# Mutations in a nanobody designed against a Sphingomonas addiction module component

The target is the addiction module component from Sphingomonas guangdongensis: MAMLENFDRNDLARVLRHLRDAAEERRALDHEEAGTGVTDPEWPHGGSYADRLRTSIESSRRAVSDQQVLAAWQMTTGEAGDPDADLLIAEIERRNLDL

The starting nanobody, numbered sequentially along its chain, is: QVQLQESGGGLVQAGGSLRLSCAASGNILLIKTTGWYRQAPGKERELVASISFDGSTNYADSVKGRFTISRDNAKNTVYLQMNSLKPEDTAVYYCAAARRYYPSGRTLTPSDWNYWGQGTQVTVSS

This is the structural model for those sequences.
């Protein structure tokens, strides 16, 4: 898969923001599903808080293409323990880009 | 997936030289660090040399001045040039690759490496 031309630091920041948003929402979803399974009465029938989180996570991930994930990875050092590198590796694995 | 294939091992007299090659294929853009390990019979694997994406290198004390790691990006191949070989260098040599960068001075363990080759035997006779 070829690297994107002209991928810059602003593009990297945008990719990381989307992936951080998805990761944060994934943690919230894990909390919701581990808690009680009780429907929040503030949410209307036909949609649950968990379903809204799933949709938002998917939207954040879809905003970033495979090529953008790989280009972002190439811009990071990949230093062990770097939170940005951890986000990118997790997404690479989730998308099977390491296969 | 990343696949690593070693070559260049064999039998050589003490004082001689060998060049090992590690050809990488597959999703190689994931690799930030490539290295060589060796394992002598009855011993633990030890890191011999590594080269990172930025060209920085690291060597075990026992091989400094005798071994040189290098990379040919066009061929996706990392080399270990081994000069002034000693019987103590006799081992199976493994190529390994990691998705992470390891700053100089950090101790690496075998679990830090994501991909491993099958190994190539180097035997140094007296």
């Amino acid at each position: 898969m070829a690297m994107l031309e002209n991928f810059d630091r602003n593009d990297l920041a945008r990719v990381l923001r989307h992936l951080r948003d998805a990761a944060e929402e994934r943690r919230a979803l894990d909390h919701e599903e581990a808690g009680t399974g009780v429907t929040d009465p503030e949410w209307p029938h036909g949609g649950s808080y968990a379903d809204r989180l799933r949709t938002s996570i998917e939207s954040s991930r879809r905003a970033v293409s495979d090529q953008q994930v790989l280009a972002a990875w190439q811009m990071t050092t990949g230093e062990a323990g770097d939170p940005d590198a951890d986000l990118l590796i997790a997404e690479i694995e989730r998308r099977n880009l390491d296969l | 997936q990343v696949q690593l294939q070693e070559s260049g091992g064999g039998l050589v007299q003490a004082g001689g030289s060998l060049r090992l090659s590690c050809a990488a294929s597959g999703n190689i853009l994931l690799i930030k660090t490539t290295g060589w390990y060796r394992q002598a019979p009855g011993k633990e694997r030890e890191l011999v040399a590594s080269i990172s994406f930025d060209g920085s290198t690291n060597y075990a004390d026992s091989v400094k001045g005798r071994f040189t790691i290098s990379r040919d990006n066009a061929k996706n191949t990392v080399y270990l040039q081994m000069n002034s070989l000693k019987p103590e260098d006799t081992a199976v040599y493994y190529c390994a690759a990691a998705r992470r960068y390891y700053p100089s001075g950090r101790t690496l363990t075998p679990s830090d490496w994501n991909y491993w080759g099958q190994g190539t035997q180097v035997t140094v006779s007296s």

Every structure and outcome described here comes from prediction, and no affinity has been measured.

Trial 1. K32S replaces a long, positively charged side chain in the binder's CDR1 with a small hydroxyl group. The starting design, which serves as the current lead, has no reliable placement on the target, so K32 has no assignable partners. Predicted binding is weaker. The variant is also poorly placed, leaving no contacts to explain the loss.

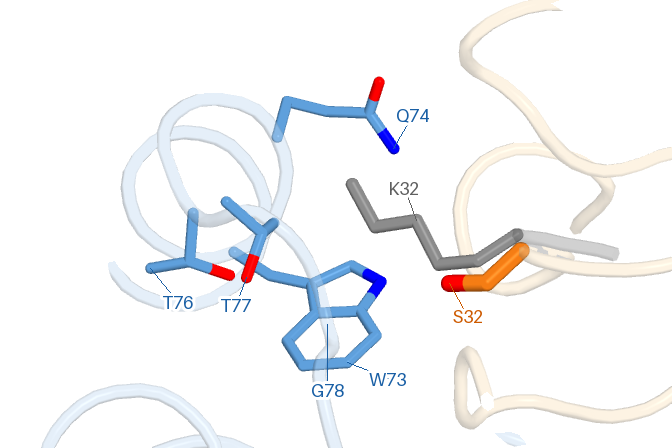
K32S near target W73, Q74, T76, T77 and G78, with the old side chain in gray, the new one in orange and target residues in blue. Here and below, any dashes link polar atoms that lie close in one sampled model; some don't hold up in repeat predictions, and the text doesn't count them.

Trial 2. R100M exchanges a CDR3 arginine, whose partners are likewise unknown, for an uncharged, flexible methionine. The mutation is predicted to impair binding. With the complex still uncertain, the cost cannot be traced to a particular interaction.

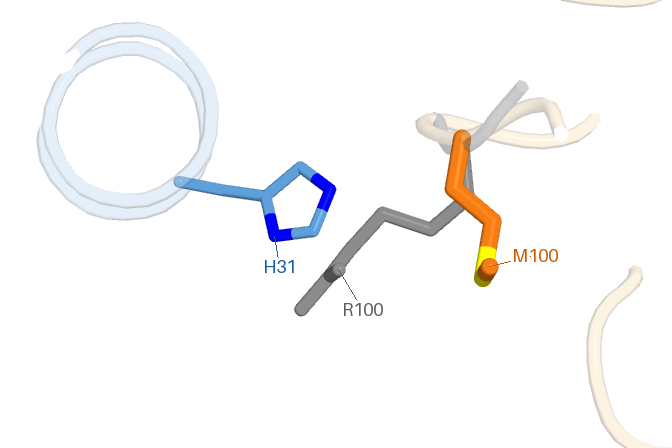
R100M with target H31, the old binder laid onto the new pose.

Trial 3. P103D puts an acidic residue in place of a CDR3 proline with no established contacts. The change is computed to be unfavorable, and no dependable pose emerges. Removing proline may loosen the loop, though nothing here separates that effect from the added charge.

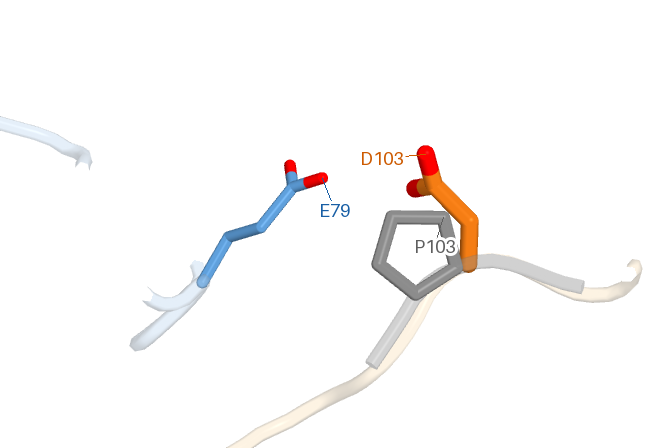
P103D shown with target E79.

Trial 4. L30R turns a hydrophobic CDR1 residue, its contacts undefined, into a charged one. This variant is expected to be a weaker binder. Its placement is doubtful too, so a preference for a nonpolar side chain here is only a guess.

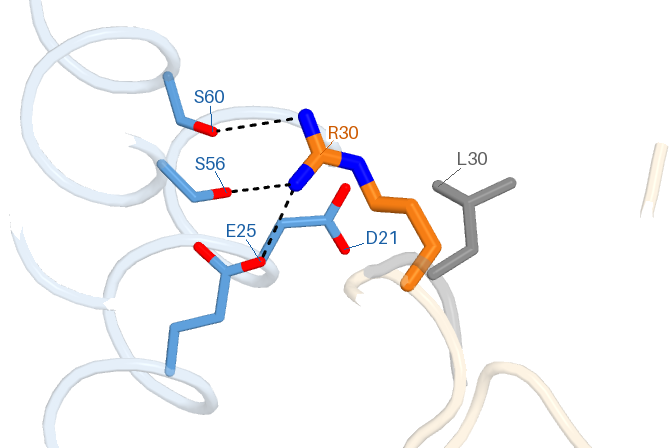
L30R with target D21, E25, S56 and S60, the old binder laid onto the new pose.

Trial 5. K32R keeps the positive charge of the CDR1 lysine, which has no known partner, but spreads it over a guanidinium group. Predicted binding is essentially unchanged, and the pose remains unresolved. Together with K32S, this suggests that length or positive charge is useful at position 32.

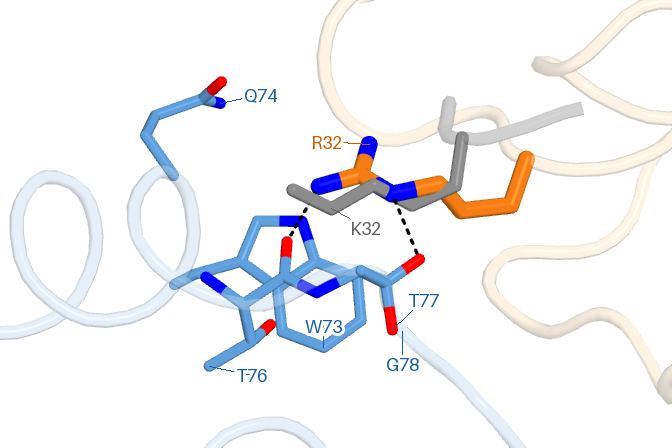
K32R beside target W73, Q74, T76, T77 and G78.

Trial 6. Y101H substitutes a smaller, more polar ring for a CDR3 tyrosine whose contacts cannot be assigned. The mutation is computed to be about neutral. Neither ring gives a trustworthy complex, and the starting design remains the current lead.

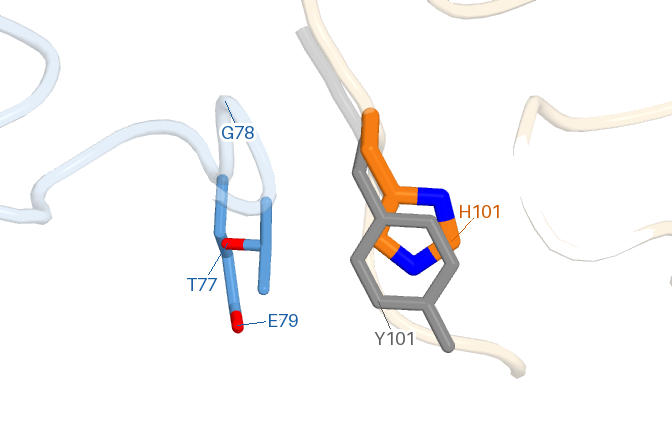
Y101H with target T77, G78 and E79.

Trial 7. L30V shortens the CDR1 leucine, still without defined partners, while keeping it aliphatic. The variant is expected to bind about as well as the current lead. Its pose is uncertain, but the contrast with arginine hints that nonpolar character matters here.

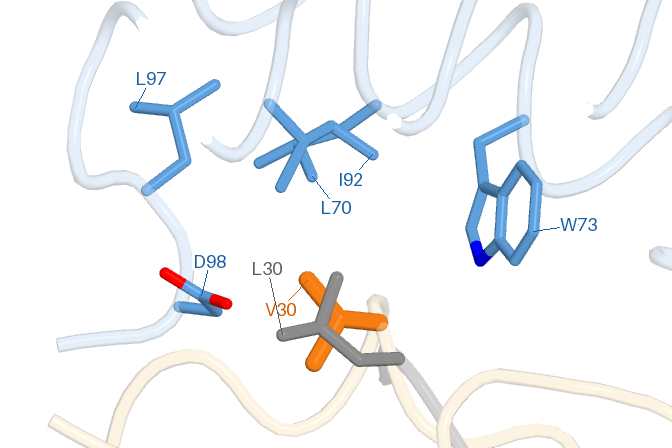
L30V among target L70, W73, I92, L97 and D98.

Trial 8. R99Y replaces a CDR3 arginine that has no assignable contacts with a neutral aromatic residue. Predicted binding is stronger, and this design becomes the current lead. The complex now has a well-defined pose, in which Y99 lies against target I89 and D98 and hydrogen-bonds to D98. Tyrosine probably suits this spot because its ring can cover the helical isoleucine while its hydroxyl reaches the loop aspartate.

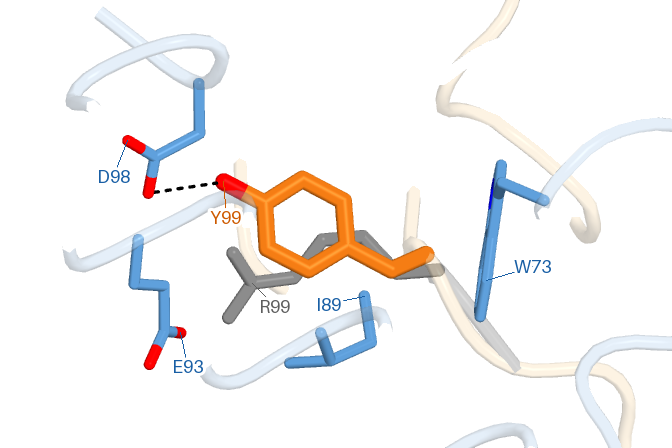
R99Y with target W73, I89, E93 and D98.

Trial 9. F53Q in CDR2 and Y99H in CDR3 are made together. In the current lead, F53 rests on target T77, while Y99 contacts target I89 and D98. The pair is predicted to impair binding, and the pose becomes unreliable. Both mutations trade nonpolar surface for polarity, which may weaken packing, but their shares of the loss cannot be separated.

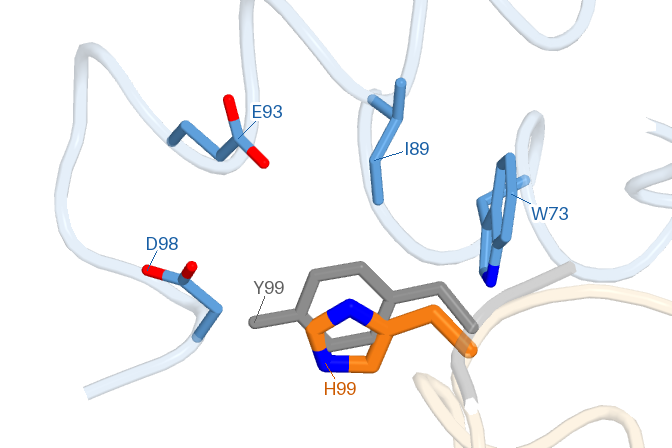
Y99H shown with target W73, I89, E93 and D98.

Trial 10. R100S truncates a CDR3 arginine that lies against target A80 and forms a salt bridge with target D86. The result is expected to be a weaker binder, and it no longer docks convincingly. Serine is probably too short to cover the alanine and reach the aspartate. Methionine's earlier showing suggests that length without a polar end is also insufficient.

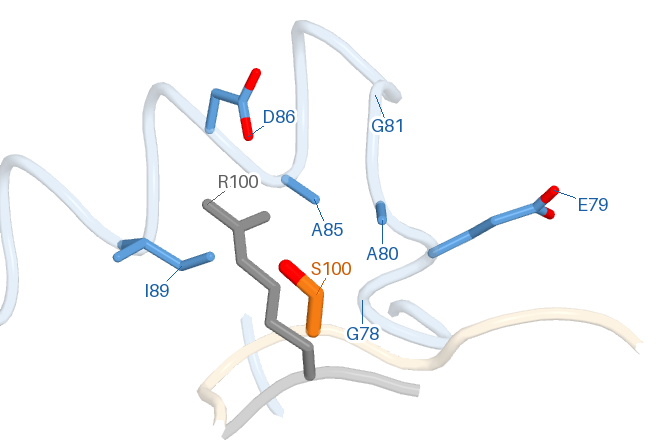
R100S with target G78, E79, A80, G81, A85, D86 and I89.

Trial 11. Y101D places a carboxylate where the binder's tyrosine leans on target T77 and E79, its backbone hydrogen-bonded to that of target G78 and A80. The mutation is computed to be strongly unfavorable, and the defined pose is lost. Aspartate would bring negative charge close to E79, and repulsion could disturb the backbone pairing alongside.

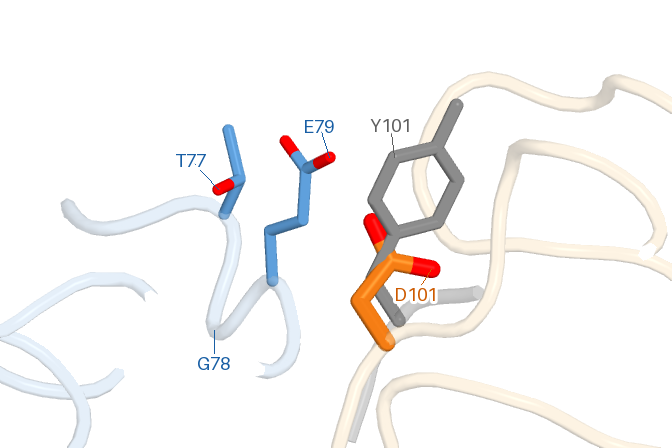
Y101D next to target T77, G78 and E79.

Trial 12. Y99F and Y101R alter CDR3 together. The first removes the hydroxyl from a tyrosine that contacts target I89 and hydrogen-bonds to D98, and the second replaces the ring resting on target T77 and E79. Predicted binding is weaker, with no reliable placement. Losing the bond to D98 may contribute, but this pair cannot show what either mutation does alone.

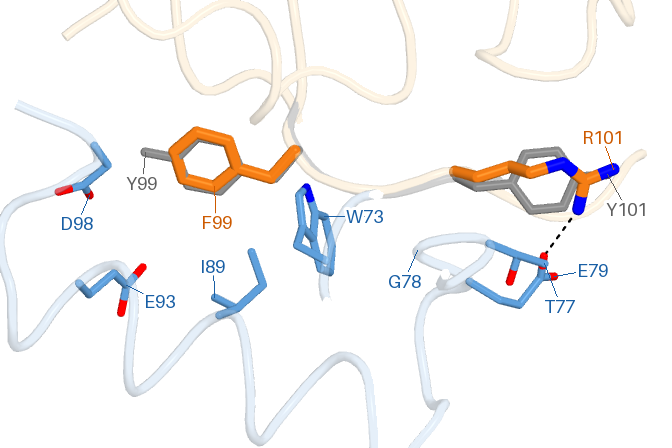
Y99F and Y101R with target W73, T77, G78, E79, I89, E93 and D98.

Trial 13. Y99M and Y101F change the same tyrosines, one against target I89 and D98 and the other along the target's T77 to A80 loop. The combination is computed to be roughly neutral and is not carried forward. M99 still touches I89 and D98, without the hydrogen bond. F101 keeps the contact with E79 and the backbone bond to G78, but loses those to T77 and A80. Elsewhere, binder L30 gains contact with target L70 and binder R100 with target I89, while hydrogen bonds from binder N27 to target L99 and from binder L29 to target Q74 disappear. The new packing may offset these losses, and the bond to D98 appears dispensable in this setting.

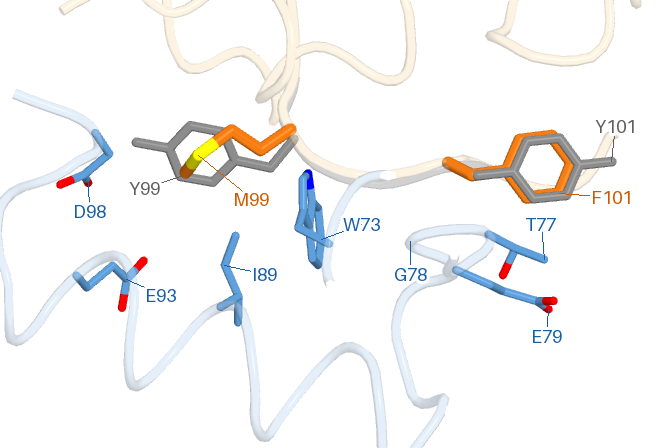
Y99M and Y101F with target W73, T77, G78, E79, I89, E93 and D98.

Trial 14. L29E in CDR1 accompanies Y101D in CDR3. Binder L29 touches target M3 and Q74 and hydrogen-bonds to Q74 through its backbone, while Y101 runs along the target loop containing E79. This variant is expected to be a much weaker binder and has no dependable pose. Y101D alone already carries a large penalty, so little can be inferred about L29E.

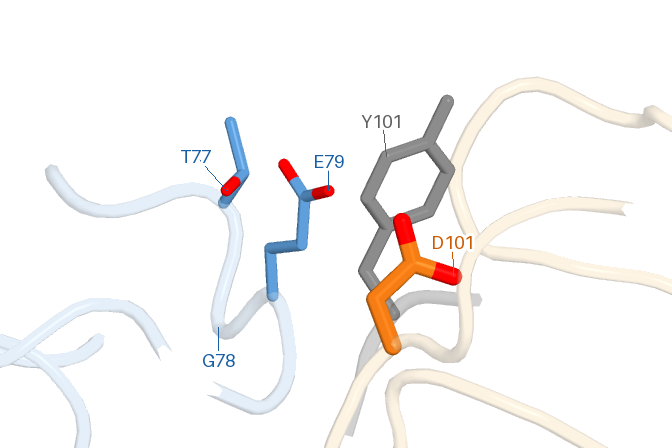
Y101D shown with target T77, G78 and E79.

Trial 15. L30F enlarges a CDR1 leucine that sits against target I92 and D98, its backbone hydrogen-bonded to target W73. The mutation is predicted to impair binding severely, and the placement becomes uncertain. Phenylalanine is also hydrophobic, so shape is the likelier problem: a broad, rigid ring may not fit where a branched aliphatic chain does.

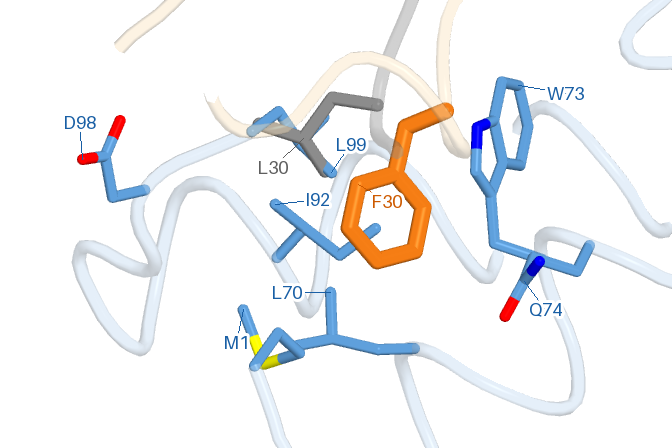
L30F among target M1, L70, W73, Q74, I92, D98 and L99.

Trial 16. R106Y replaces a CDR3 arginine that makes no consistent contact with the target. The change is computed to be favorable, and the design, now carrying R99Y and R106Y, becomes the current lead. Y106 rests on target A80. Its ring plausibly adds nonpolar contact at a spot where the flexible arginine offered little.

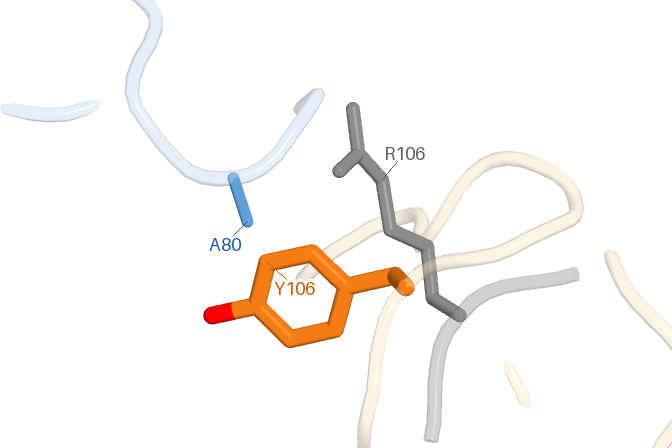
R106Y with target A80.

Trial 17. Y99N substitutes a short amide for the binder tyrosine that lies on target I89 and hydrogen-bonds to target D98. Predicted binding is much weaker, and the complex loses its definition. Asparagine can form hydrogen bonds but probably lacks the reach and nonpolar surface to cover I89. Methionine's acceptance in trial 13 also points to packing, though trial 12 cautions that bulk is no guarantee.

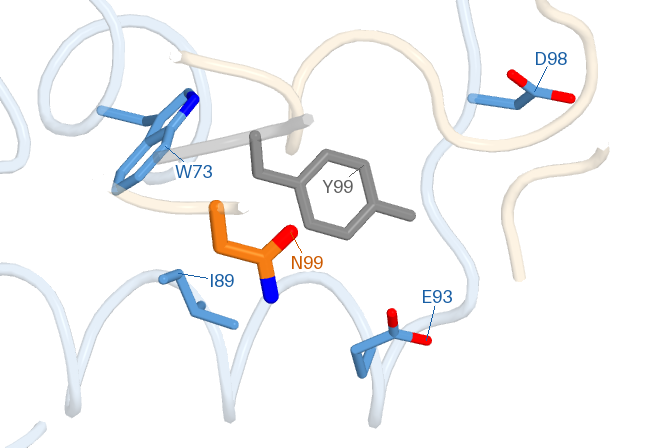
Y99N with target W73, I89, E93 and D98.

Trial 18. L30S in CDR1 and F53N in CDR2 introduce small polar residues. The leucine contacts target W73, I92 and D98, and the phenylalanine covers target T77. Together the mutations are predicted to impair binding sharply, leaving no credible pose. Loss of hydrophobic packing is a reasonable explanation, though either site or both could be responsible.

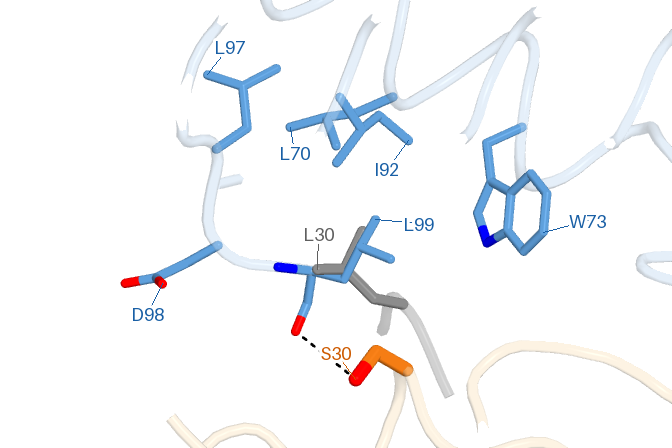
L30S among target L70, W73, I92, L97, D98 and L99.

Trial 19. R100Y and Y101R swap neighboring CDR3 side chains. In the current lead, R100 touches target A80 and A85 and forms a salt bridge with D86, while Y101 lies on target T77 and E79 and pairs with the backbone of G78 and A80. Predicted binding is much stronger, and both mutations are kept. Y100 now packs against target W73, A80, A85 and I89 and hydrogen-bonds to D86. R101 preserves the backbone pairing and gains a salt bridge to E79, while binder N27 loses its bond to the backbone of target L99. The swap seems to match each side chain to its surroundings, with a ring in the nonpolar patch and a positive charge beside the glutamate. Credit belongs to the pair, particularly since Y101R was also part of an unfavorable combination in trial 12.

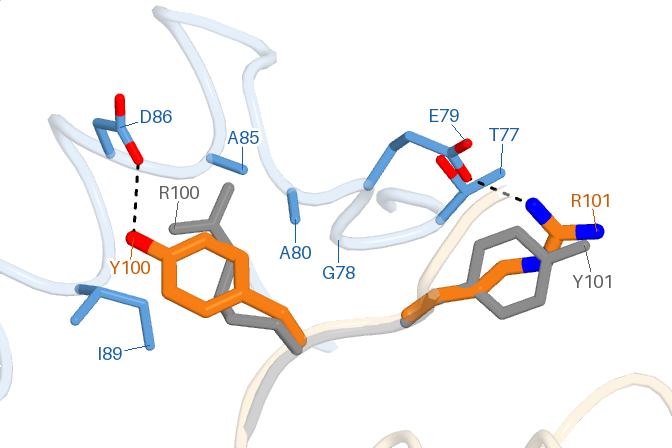
R100Y and Y101R with target T77, G78, E79, A80, A85, D86 and I89.

The best design overall is that of trial 19, carrying R99Y, R100Y, Y101R and R106Y. It has a confidently modelled interface and is expected to be a much stronger binder than the starting nanobody.

Its sequence is: QVQLQESGGGLVQAGGSLRLSCAASGNILLIKTTGWYRQAPGKERELVASISFDGSTNYADSVKGRFTISRDNAKNTVYLQMNSLKPEDTAVYYCAAAYYRYPSGYTLTPSDWNYWGQGTQVTVSS

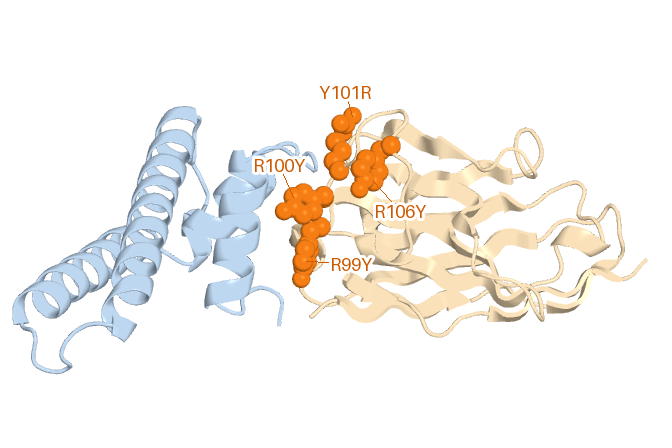
The final complex, with the target in pale blue, the binder in pale orange and side chains that differ from the start as orange spheres.

Against this target, the predictions favor a CDR3 that combines nonpolar packing with polar groups directed at acidic residues. Binder position 99 does best with tyrosine, which spans target I89 and D98, although methionine is tolerated alongside F101. Position 100 suits a large side chain with a polar tip, ideally a tyrosine covering target W73, A80, A85 and I89 and reaching D86. Next to that tyrosine, arginine at 101 complements target E79 while its backbone pairs with G78 and A80. Tyrosine at 106 is favored over arginine, but its contact with target A80 is not evident in the final complex, where binder Y102 lies on that residue.

Outside CDR3, the predictions favor a medium-sized aliphatic residue at binder position 30, against target I92 and D98, and a long basic one at 32, where lysine hydrogen-bonds to the backbone of target W73 and T76. Binder F53 covers target T77, though it is never varied alone. Binder Q1, N27 and Y115 add hydrogen bonds to the backbone of the target's L97 to L99 tail, but their importance is untested. The predictions disfavor negative charge at binder position 101, short polar side chains at 32, 99 and 100, phenylalanine or arginine at 30, and aspartate in place of P103.